# Mutating an antibody Fv against a KaiB domain protein

The target is a KaiB domain protein from Desulfobacterales.

Target sequence: MERYIFNLFIAGQDKVNKIAIKSLTSICEKYLKNNYELNIIDIEEHPEIADKKKIIAIPTLIKELPDPVQKIIGDLSDIKNLEIELGLENL

Starting Fv, numbered sequentially along each chain: VH: EVQLQQSGAELVRPGALVKLSCKASGFSSKYYRIHWVKQRPEQGLEWIGWIIVALGITIYDPRFRGKASITADTSSNTAYLQLSSLTSEDAAVYYCATDIGLEKTALDYWGQGTTLTVSA VL: DIQMTQSPSSLFASLGGKVTITCKASQDIKNYLAWFQHKPGKGPRLLIHYANKLQPGIPSRFSGSGSGRDYSFSISNLEPEDIATYYCLQLINGRTFGGGTKLEIK

Structure prediction before any mutation:
Amino acid sequence: MERYIFNLFIAGQDKVNKIAIKSLTSICEKYLKNNYELNIIDIEEHPEIADKKKIIAIPTLIKELPDPVQKIIGDLSDIKNLEIELGLENL
Amino acid sequence: EVQLQQSGAELVRPGALVKLSCKASGFSSKYYRIHWVKQRPEQGLEWIGWIIVALGITIYDPRFRGKASITADTSSNTAYLQLSSLTSEDAAVYYCATDIGLEKTALDYWGQGTTLTVSA
Amino acid sequence: DIQMTQSPSSLFASLGGKVTITCKASQDIKNYLAWFQHKPGKGPRLLIHYANKLQPGIPSRFSGSGSGRDYSFSISNLEPEDIATYYCLQLINGRTFGGGTKLEIK
Repeated sequence: MERYIFNLFIAGQDKVNKIAIKSLTSICEKYLKNNYELNIIDIEEHPEIADKKKIIAIPTLIKELPDPVQKIIGDLSDIKNLEIELGLENL
Repeated sequence: EVQLQQSGAELVRPGALVKLSCKASGFSSKYYRIHWVKQRPEQGLEWIGWIIVALGITIYDPRFRGKASITADTSSNTAYLQLSSLTSEDAAVYYCATDIGLEKTALDYWGQGTTLTVSA
Repeated sequence: DIQMTQSPSSLFASLGGKVTITCKASQDIKNYLAWFQHKPGKGPRLLIHYANKLQPGIPSRFSGSGSGRDYSFSISNLEPEDIATYYCLQLINGRTFGGGTKLEIK
């Protein structure tokens, strides 16, 4: 199984960001246990990183590995849709 | 500005259990990670694992599963390394280190180290 | 389970000289590699991340290069403060340090 690296960009502590964290963490633990690294970047605390990565909407999930890089923008609360977009439902 | 303050030296007996601490300060991010690293002179540096402090999510090097347990207290910004069933192989300097969880970053801040001695 | 083979294990070099240390990974680590300096009584110091990105405040006489499985680290214009043990670290899957290189300067 290939190694997954995720960068999840959030802004502050609101409900949408907390749900995004929970949804992604749940998927990673279900499908990718021991094969993922999750980086959670709060752009309120790191605005220079949002500028460098061209993050214009929150939440934004970037899968850096495996190739190809994949970017998912917006509401991450639909776990089944997120599984499909990441191609994980058949693992 | 990030600072990691580790607990003091420990002298313990074989078979015992020890809990080392690492208090973090100067972070603006809630989702920082604390890593633990073991150093023995002949073995160099060995990565034990990390914890995302706010979430309690841990990853361990397979060699330390069953030996090490990493926990954290978010209210005090303190991570802990618990080592069980101590033997002479566990005598080492233990470092905590951090990164802010960014891709391509590394362990950019380190604690001062804690010396663990295991008596005969 | 990524293994890191670091060479050499020790070096002697002259002030003002140049040294090169290598690390070979057991698989492609896609530049997820860092270099550290470690002096007795102190925690390690990050010098280089992502194979070739110099950390802020680190002199430009330190450099890194490589890709895939093969990485190099160099110090030019050696100074007495460079006496230390140097480690590579892979970051793509867990973390694995190389065996270290002890540098001594005469």

All structures and binding effects here are computed predictions, and none has been tested by experiment.

## Round 1

Heavy-chain I57, in CDR-H2, only grazes target T25 and Y36. Is the I57V variant predicted to be a stronger binder?

Result: Yes, stronger, and it becomes the baseline. V57 rests against target E29, while heavy-chain I52 gains packing on target L38 and heavy-chain T58 a backbone hydrogen bond to target K33. The smaller side chain may let the loop settle closer.

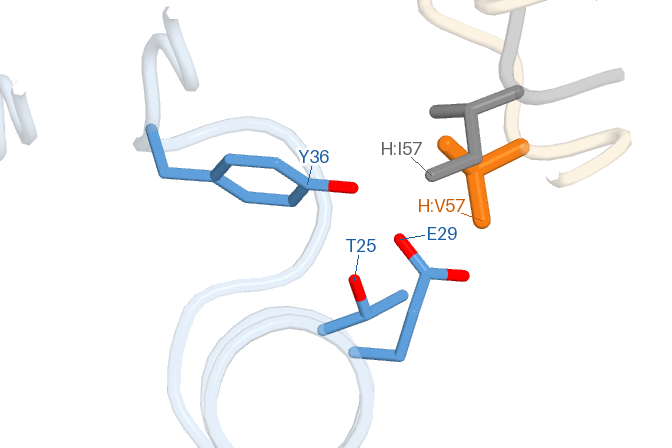
Heavy-chain I57V near target T25, E29 and Y36, with the old side chain gray, the new one orange and target residues blue. Only one of the repeated predictions is pictured each time, with dashes for its possible hydrogen bonds; the description keeps to bonds found in a majority of the models.

## Round 2

Heavy-chain R33 forms a salt bridge with target E37 and hydrogen-bonds to N39 and the L38 backbone. Light-chain N93 packs against and hydrogen-bonds to target R3. Could heavy-chain R33Q/light-chain N93Q weaken the interaction?

Result: Yes, it is predicted to. Q93 keeps the R3 contacts, but Q33 retains only the L38 bond. The lost charge is the likelier cause, although the mutations are not separated.

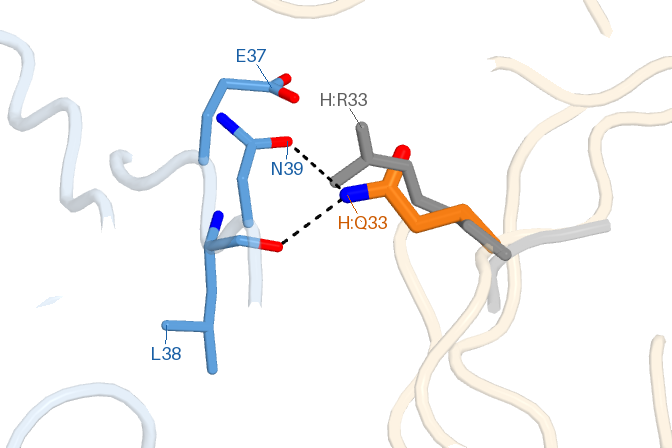
Heavy-chain R33Q with target E37, L38 and N39.

## Round 3

Heavy-chain L55, in CDR-H2, lies against target I21. L55Y: keep or toss, binding-wise?

Result: Toss; predicted binding worsens greatly. Y55 touches target K18 as well as I21, but heavy-chain V57 and T58 lose their round 1 gains. The bulky ring may displace the loop.

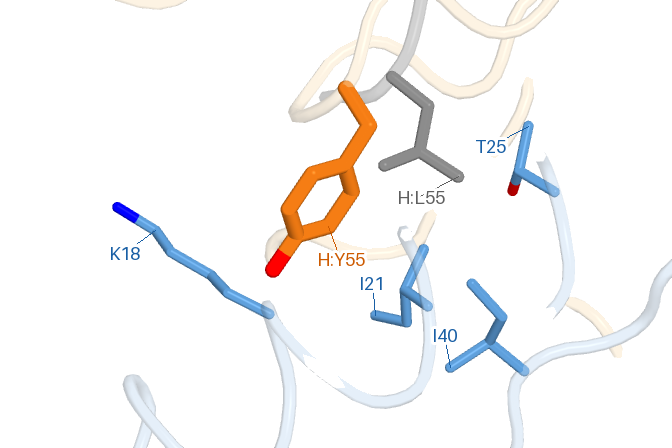
Heavy-chain L55Y with target K18, I21, T25 and I40.

## Round 4

Heavy-chain L55R replaces the same leucine on target I21. Is this variant expected to bind less well than the baseline?

Result: Yes, far less well. No reliable pose emerges, so its contacts are unknown. A charged side chain plausibly suits this hydrophobic spot poorly.

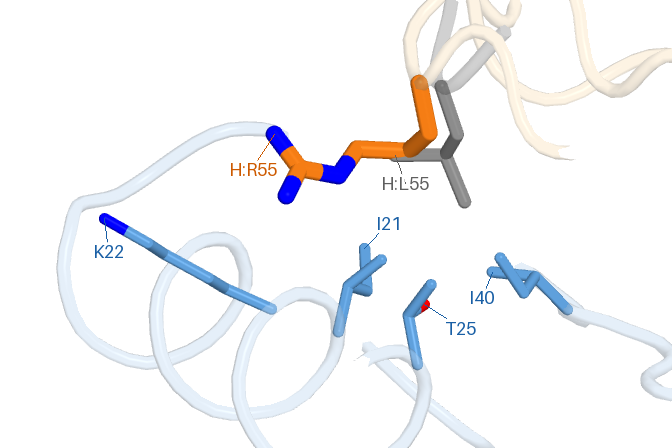
Heavy-chain L55R with target I21, K22, T25 and I40.

## Round 5

Heavy-chain K30 brushes target Q13. Heavy-chain E103 hydrogen-bonds to target N7 and pairs with K53, but lies near the like-charged E64. Is K30T/E103D modeled as affinity-enhancing, affinity-reducing or neutral?

Result: Affinity-enhancing, and both mutations join the baseline. T30 makes backbone and side-chain hydrogen bonds to target E45. D103 moves its salt bridge to target K52 and no longer sits near E64. New bonding, reduced repulsion or both could explain the gain.

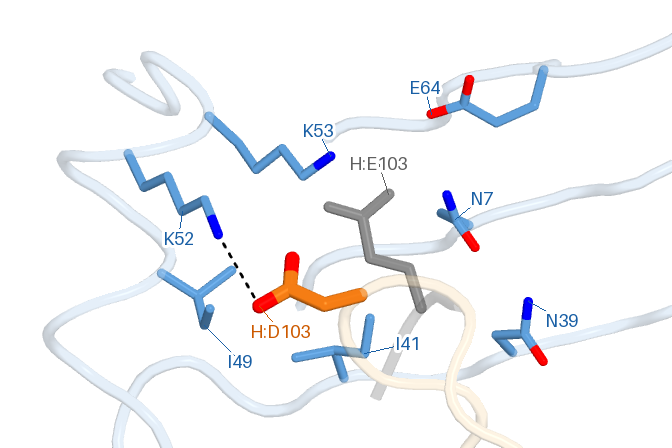
Heavy-chain E103D with target residues including N7, K52, K53 and E64.

## Round 6

Heavy-chain Y31 nestles against target I10, I21 and I40 and hydrogen-bonds to Q13. Heavy-chain D103 pairs with target K52. Is Y31R/D103R a stronger binder?

Result: No, it is predicted to be much weaker, with no dependable pose. Placing charge among isoleucines and facing a lysine with arginine could each be costly.

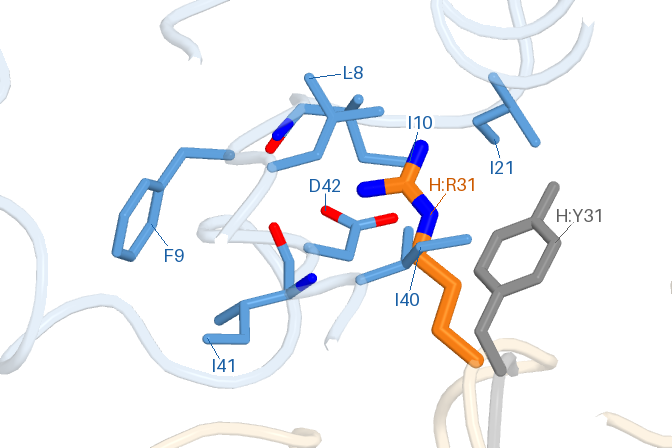
Heavy-chain Y31R, laid onto the baseline pose, with target residues including I10, I21 and I40.

## Round 7

Heavy-chain R33, in CDR-H1, engages the target strand at E37, L38 and N39. Could R33Y weaken the interaction?

Result: Yes, predicted binding falls sharply. Y33 keeps only the L38 backbone bond, and heavy-chain D99 now lies near target E37. The positive charge probably both holds E37 and offsets repulsion between these acids.

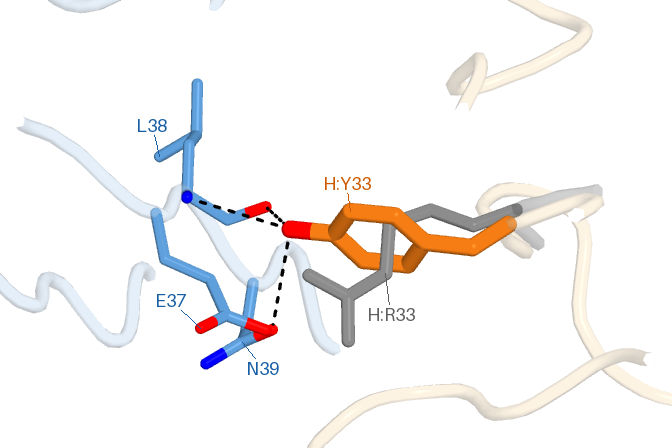
Heavy-chain R33Y with target E37, L38 and N39.

## Round 8

Heavy-chain Y31 covers the target's isoleucine patch and bonds to Q13, while light-chain I92 leans on target L65. Heavy-chain Y31I/light-chain I92V: keep or toss?

Result: Toss; modeled binding is far worse, and the Fv cannot be placed with confidence. Both replacements are hydrophobic, which suggests that size, shape or the tyrosine hydroxyl also matters. Either mutation could be responsible.

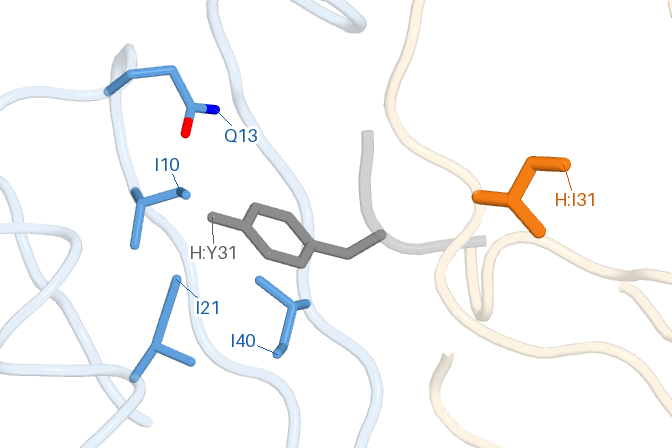
Heavy-chain Y31I, laid onto the baseline pose, with target I10, Q13, I21 and I40.

## Round 9

Light-chain L91, in CDR-L3, has no lasting contact with the target. Is L91F expected to bind less well than the baseline?

Result: No, about as well, and the baseline stays. F91 does not engage the target either, which probably explains the tolerance.

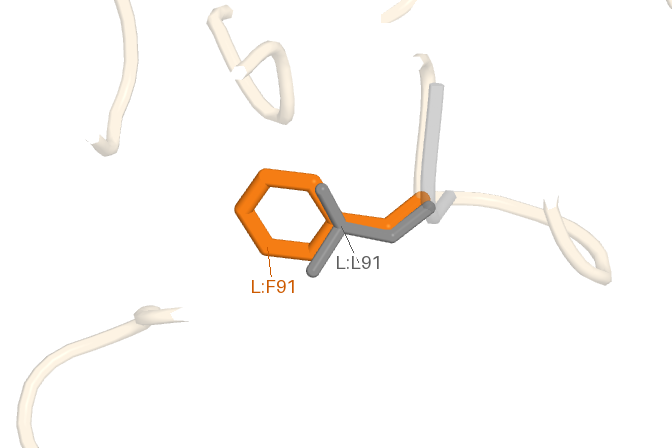
Light-chain L91F, with no target residue close enough to draw.

## Round 10

Heavy-chain T30 hydrogen-bonds to target E45, and heavy-chain I52 packs against target L38. Is T30V/I52L predicted to enhance affinity, reduce it or be neutral?

Result: It is predicted to reduce it. Those contacts vanish, leaving V30 skimming target Q13 and L52 skimming target I40. Valine's lack of a hydroxyl and leucine's different branching may both contribute.

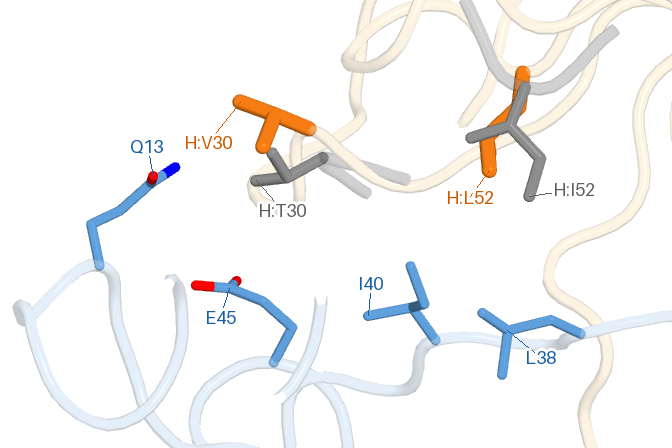
Heavy-chain T30V/I52L with target Q13, L38, I40 and E45.

## Round 11

Heavy-chain T30 bonds to target E45, while heavy-chain K104 sits near the like-charged target K53. Is T30E/K104D a stronger binder?

Result: No, it is computed to be far weaker. D104 gains a salt bridge to target K52, but E30 leaves target E45 and hardly reaches Q13 and K18. Losing the E45 bonds, perhaps through repulsion, may outweigh the new bridge.

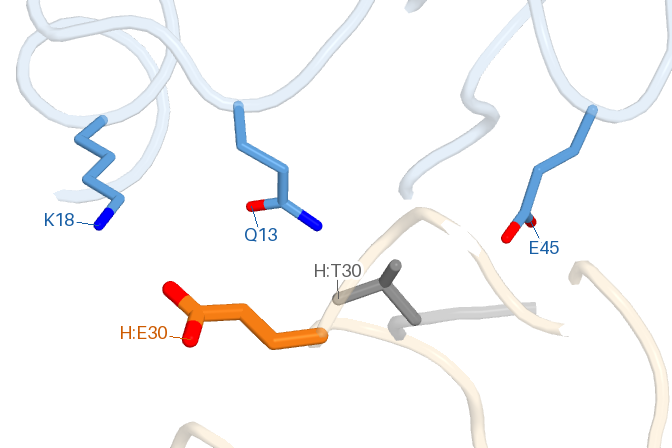
Heavy-chain T30E with target Q13, K18 and E45.

## Round 12

Heavy-chain L102, in CDR-H3, rests on target I41 and I49. Could L102F weaken the interaction?

Result: Unlikely; predicted binding stays similar, and the baseline is unchanged. F102 keeps target I49 and trades I41 for K53, apparently an even exchange.

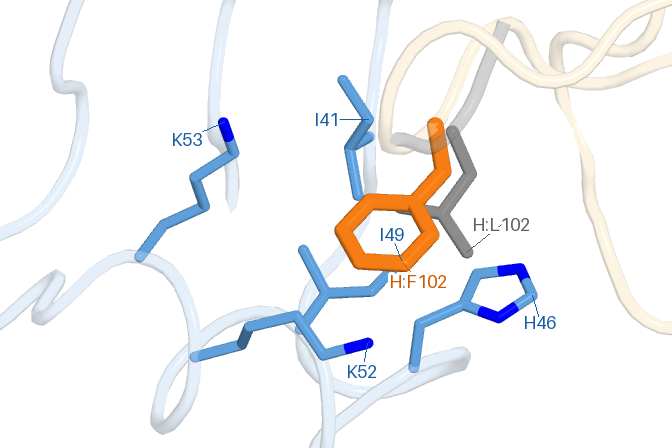
Heavy-chain L102F with target I41, H46, I49, K52 and K53.

## Round 13

Heavy-chain T30 bonds to target E45, and heavy-chain I100 lies against target H46. T30S/I100S: keep or toss?

Result: Toss; predicted binding worsens. S30 holds no stable contact despite its hydroxyl, and S100 merely brushes target N39. Threonine's methyl group may orient its hydroxyl, though the lost I100 packing could also matter.

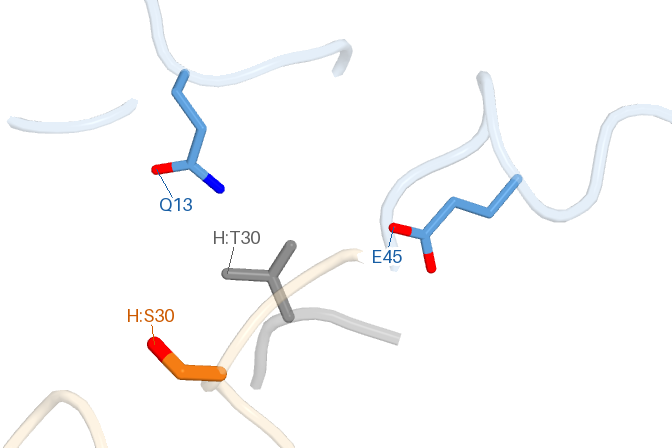
Heavy-chain T30S with target Q13 and E45.

## Round 14

Heavy-chain R33 engages target E37, L38 and N39, while heavy-chain G101 just reaches N39. Is R33K/G101M expected to bind less well than the baseline?

Result: No, better, and it becomes the baseline. K33 reproduces arginine's salt bridge and hydrogen bonds, whereas M101 makes no consistent target contact. The contacts do not explain the gain, and neither mutation can be credited alone.

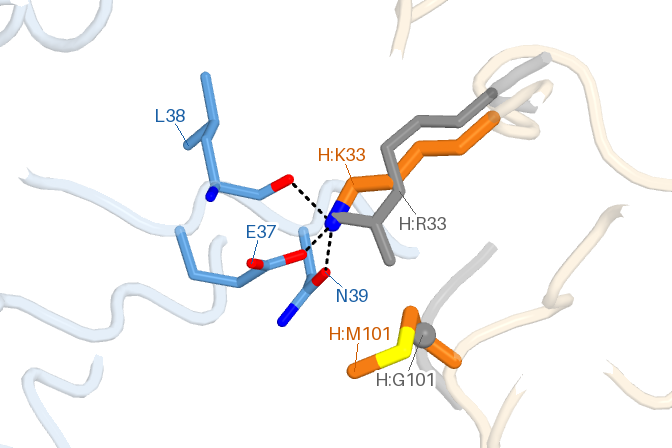
Heavy-chain R33K/G101M with target E37, L38 and N39.

## Round 15

Heavy-chain I52 packs against target L38. Is I52A modeled as affinity-enhancing, affinity-reducing or neutral?

Result: Affinity-reducing. A52 no longer reaches the target, and heavy-chain T30 loses its bonds to target E45. Isoleucine may both cover L38 and help position the neighboring CDR-H1.

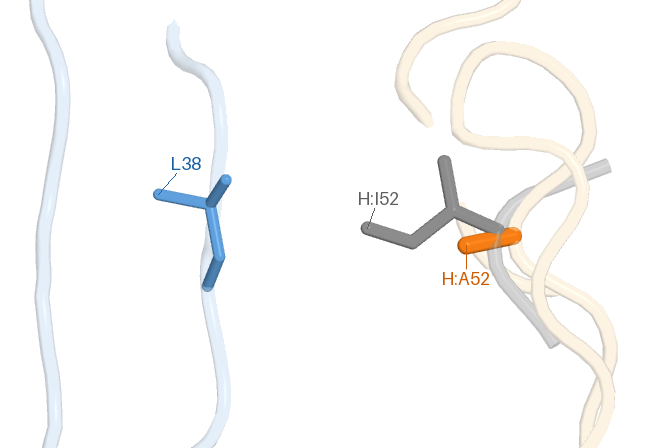
Heavy-chain I52A with target L38.

## Round 16

Heavy-chain L55 sits on target I21, and light-chain I92 on target L65. Is heavy-chain L55A/light-chain I92N a stronger binder?

Result: No, it is predicted to be much weaker. The pose shifts: A55 still meets target I21, but N92 leaves L65 and only grazes target R3 and N35. Less hydrophobic bulk at either site may let the Fv slide.

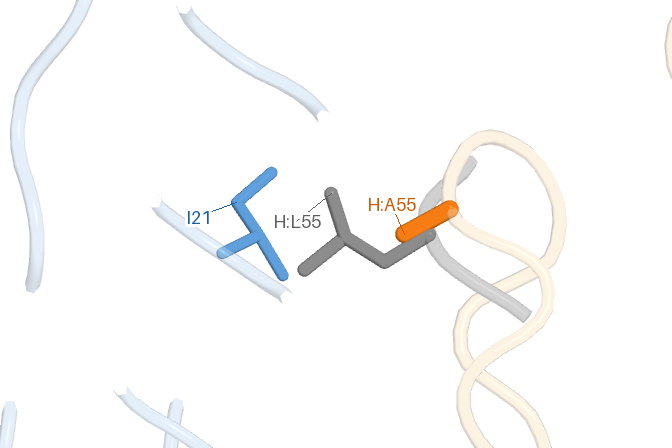
Heavy-chain L55A with target I21, the old binder laid onto the new pose.

## Round 17

Heavy-chain K33 engages target E37, L38 and N39, and heavy-chain V57 now packs against target Y36. Could K33Q/V57N weaken the interaction?

Result: Yes, weaker binding is expected. N57 hydrogen-bonds to target E29 and Y36, but Q33 keeps only the L38 bond. As in round 2, the lost salt bridge is a likely cause, though V57N may contribute.

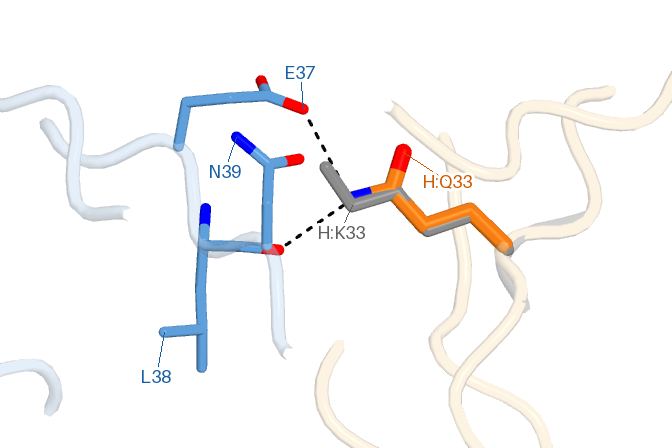
Heavy-chain K33Q with target E37, L38 and N39.

## Round 18

Heavy-chain S28 lightly touches target E45 and H46, while heavy-chain K33 holds target E37, L38 and N39. Is S28T/K33A predicted to bind less well than the baseline?

Result: Yes, far less well, with no trustworthy pose. Alanine cannot supply lysine's charge or side-chain hydrogen bonds, making K33A the main suspect, although it is not tried alone.

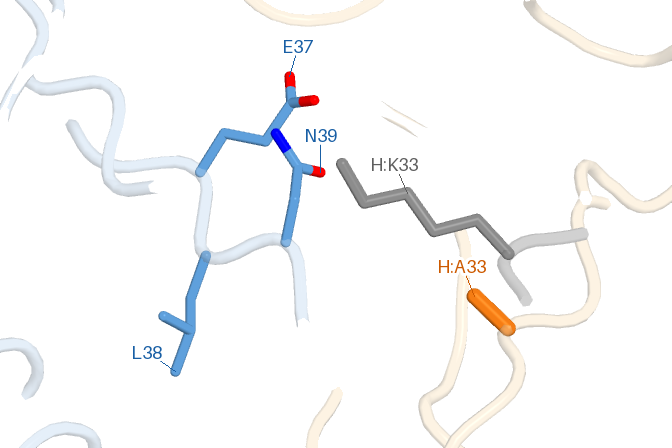
Heavy-chain K33A with target E37, L38 and N39.

## The final design

The best design comes from round 14 and is predicted to bind far better than the start, with a confidently modeled interface. It carries heavy-chain K30T/R33K/I57V/G101M/E103D and no light-chain mutations.

Final sequence: VH: EVQLQQSGAELVRPGALVKLSCKASGFSSTYYKIHWVKQRPEQGLEWIGWIIVALGVTIYDPRFRGKASITADTSSNTAYLQLSSLTSEDAAVYYCATDIMLDKTALDYWGQGTTLTVSA VL: DIQMTQSPSSLFASLGGKVTITCKASQDIKNYLAWFQHKPGKGPRLLIHYANKLQPGIPSRFSGSGSGRDYSFSISNLEPEDIATYYCLQLINGRTFGGGTKLEIK

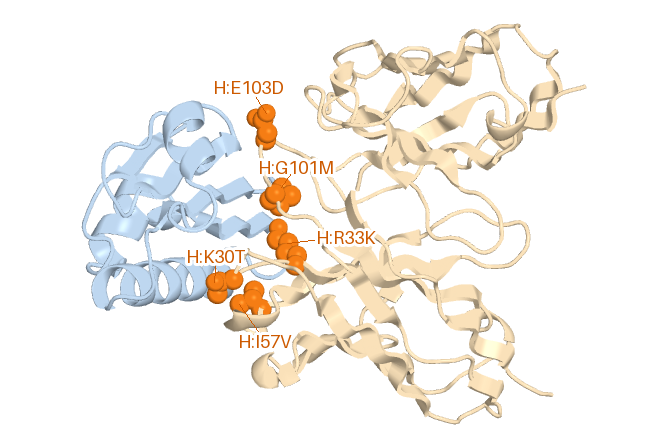
The final complex, with the target pale blue, the binder pale orange and side chains that differ from the start as orange spheres.

## What this target wants

The predictions favor lysine or arginine at heavy-chain 33, facing target E37 and N39. They also favor heavy-chain T30 bonding to target E45 and heavy-chain D103 pairing with target K52, although these arrive together.

The preferred hydrophobic contacts are heavy-chain Y31 on target I10, I21 and I40, heavy-chain I52 on target L38, heavy-chain L55 on target I21, a compact heavy-chain V57 on target Y36, and light-chain I92 on target L65. Support for Y31 and I92 comes only from paired mutations. Heavy-chain 102 and light-chain 91 accept leucine or phenylalanine.

The models argue against removing the charge at heavy-chain 33, replacing threonine at heavy-chain 30, trimming heavy-chain 52 to alanine, or putting a bulky ring or positive charge at heavy-chain 55.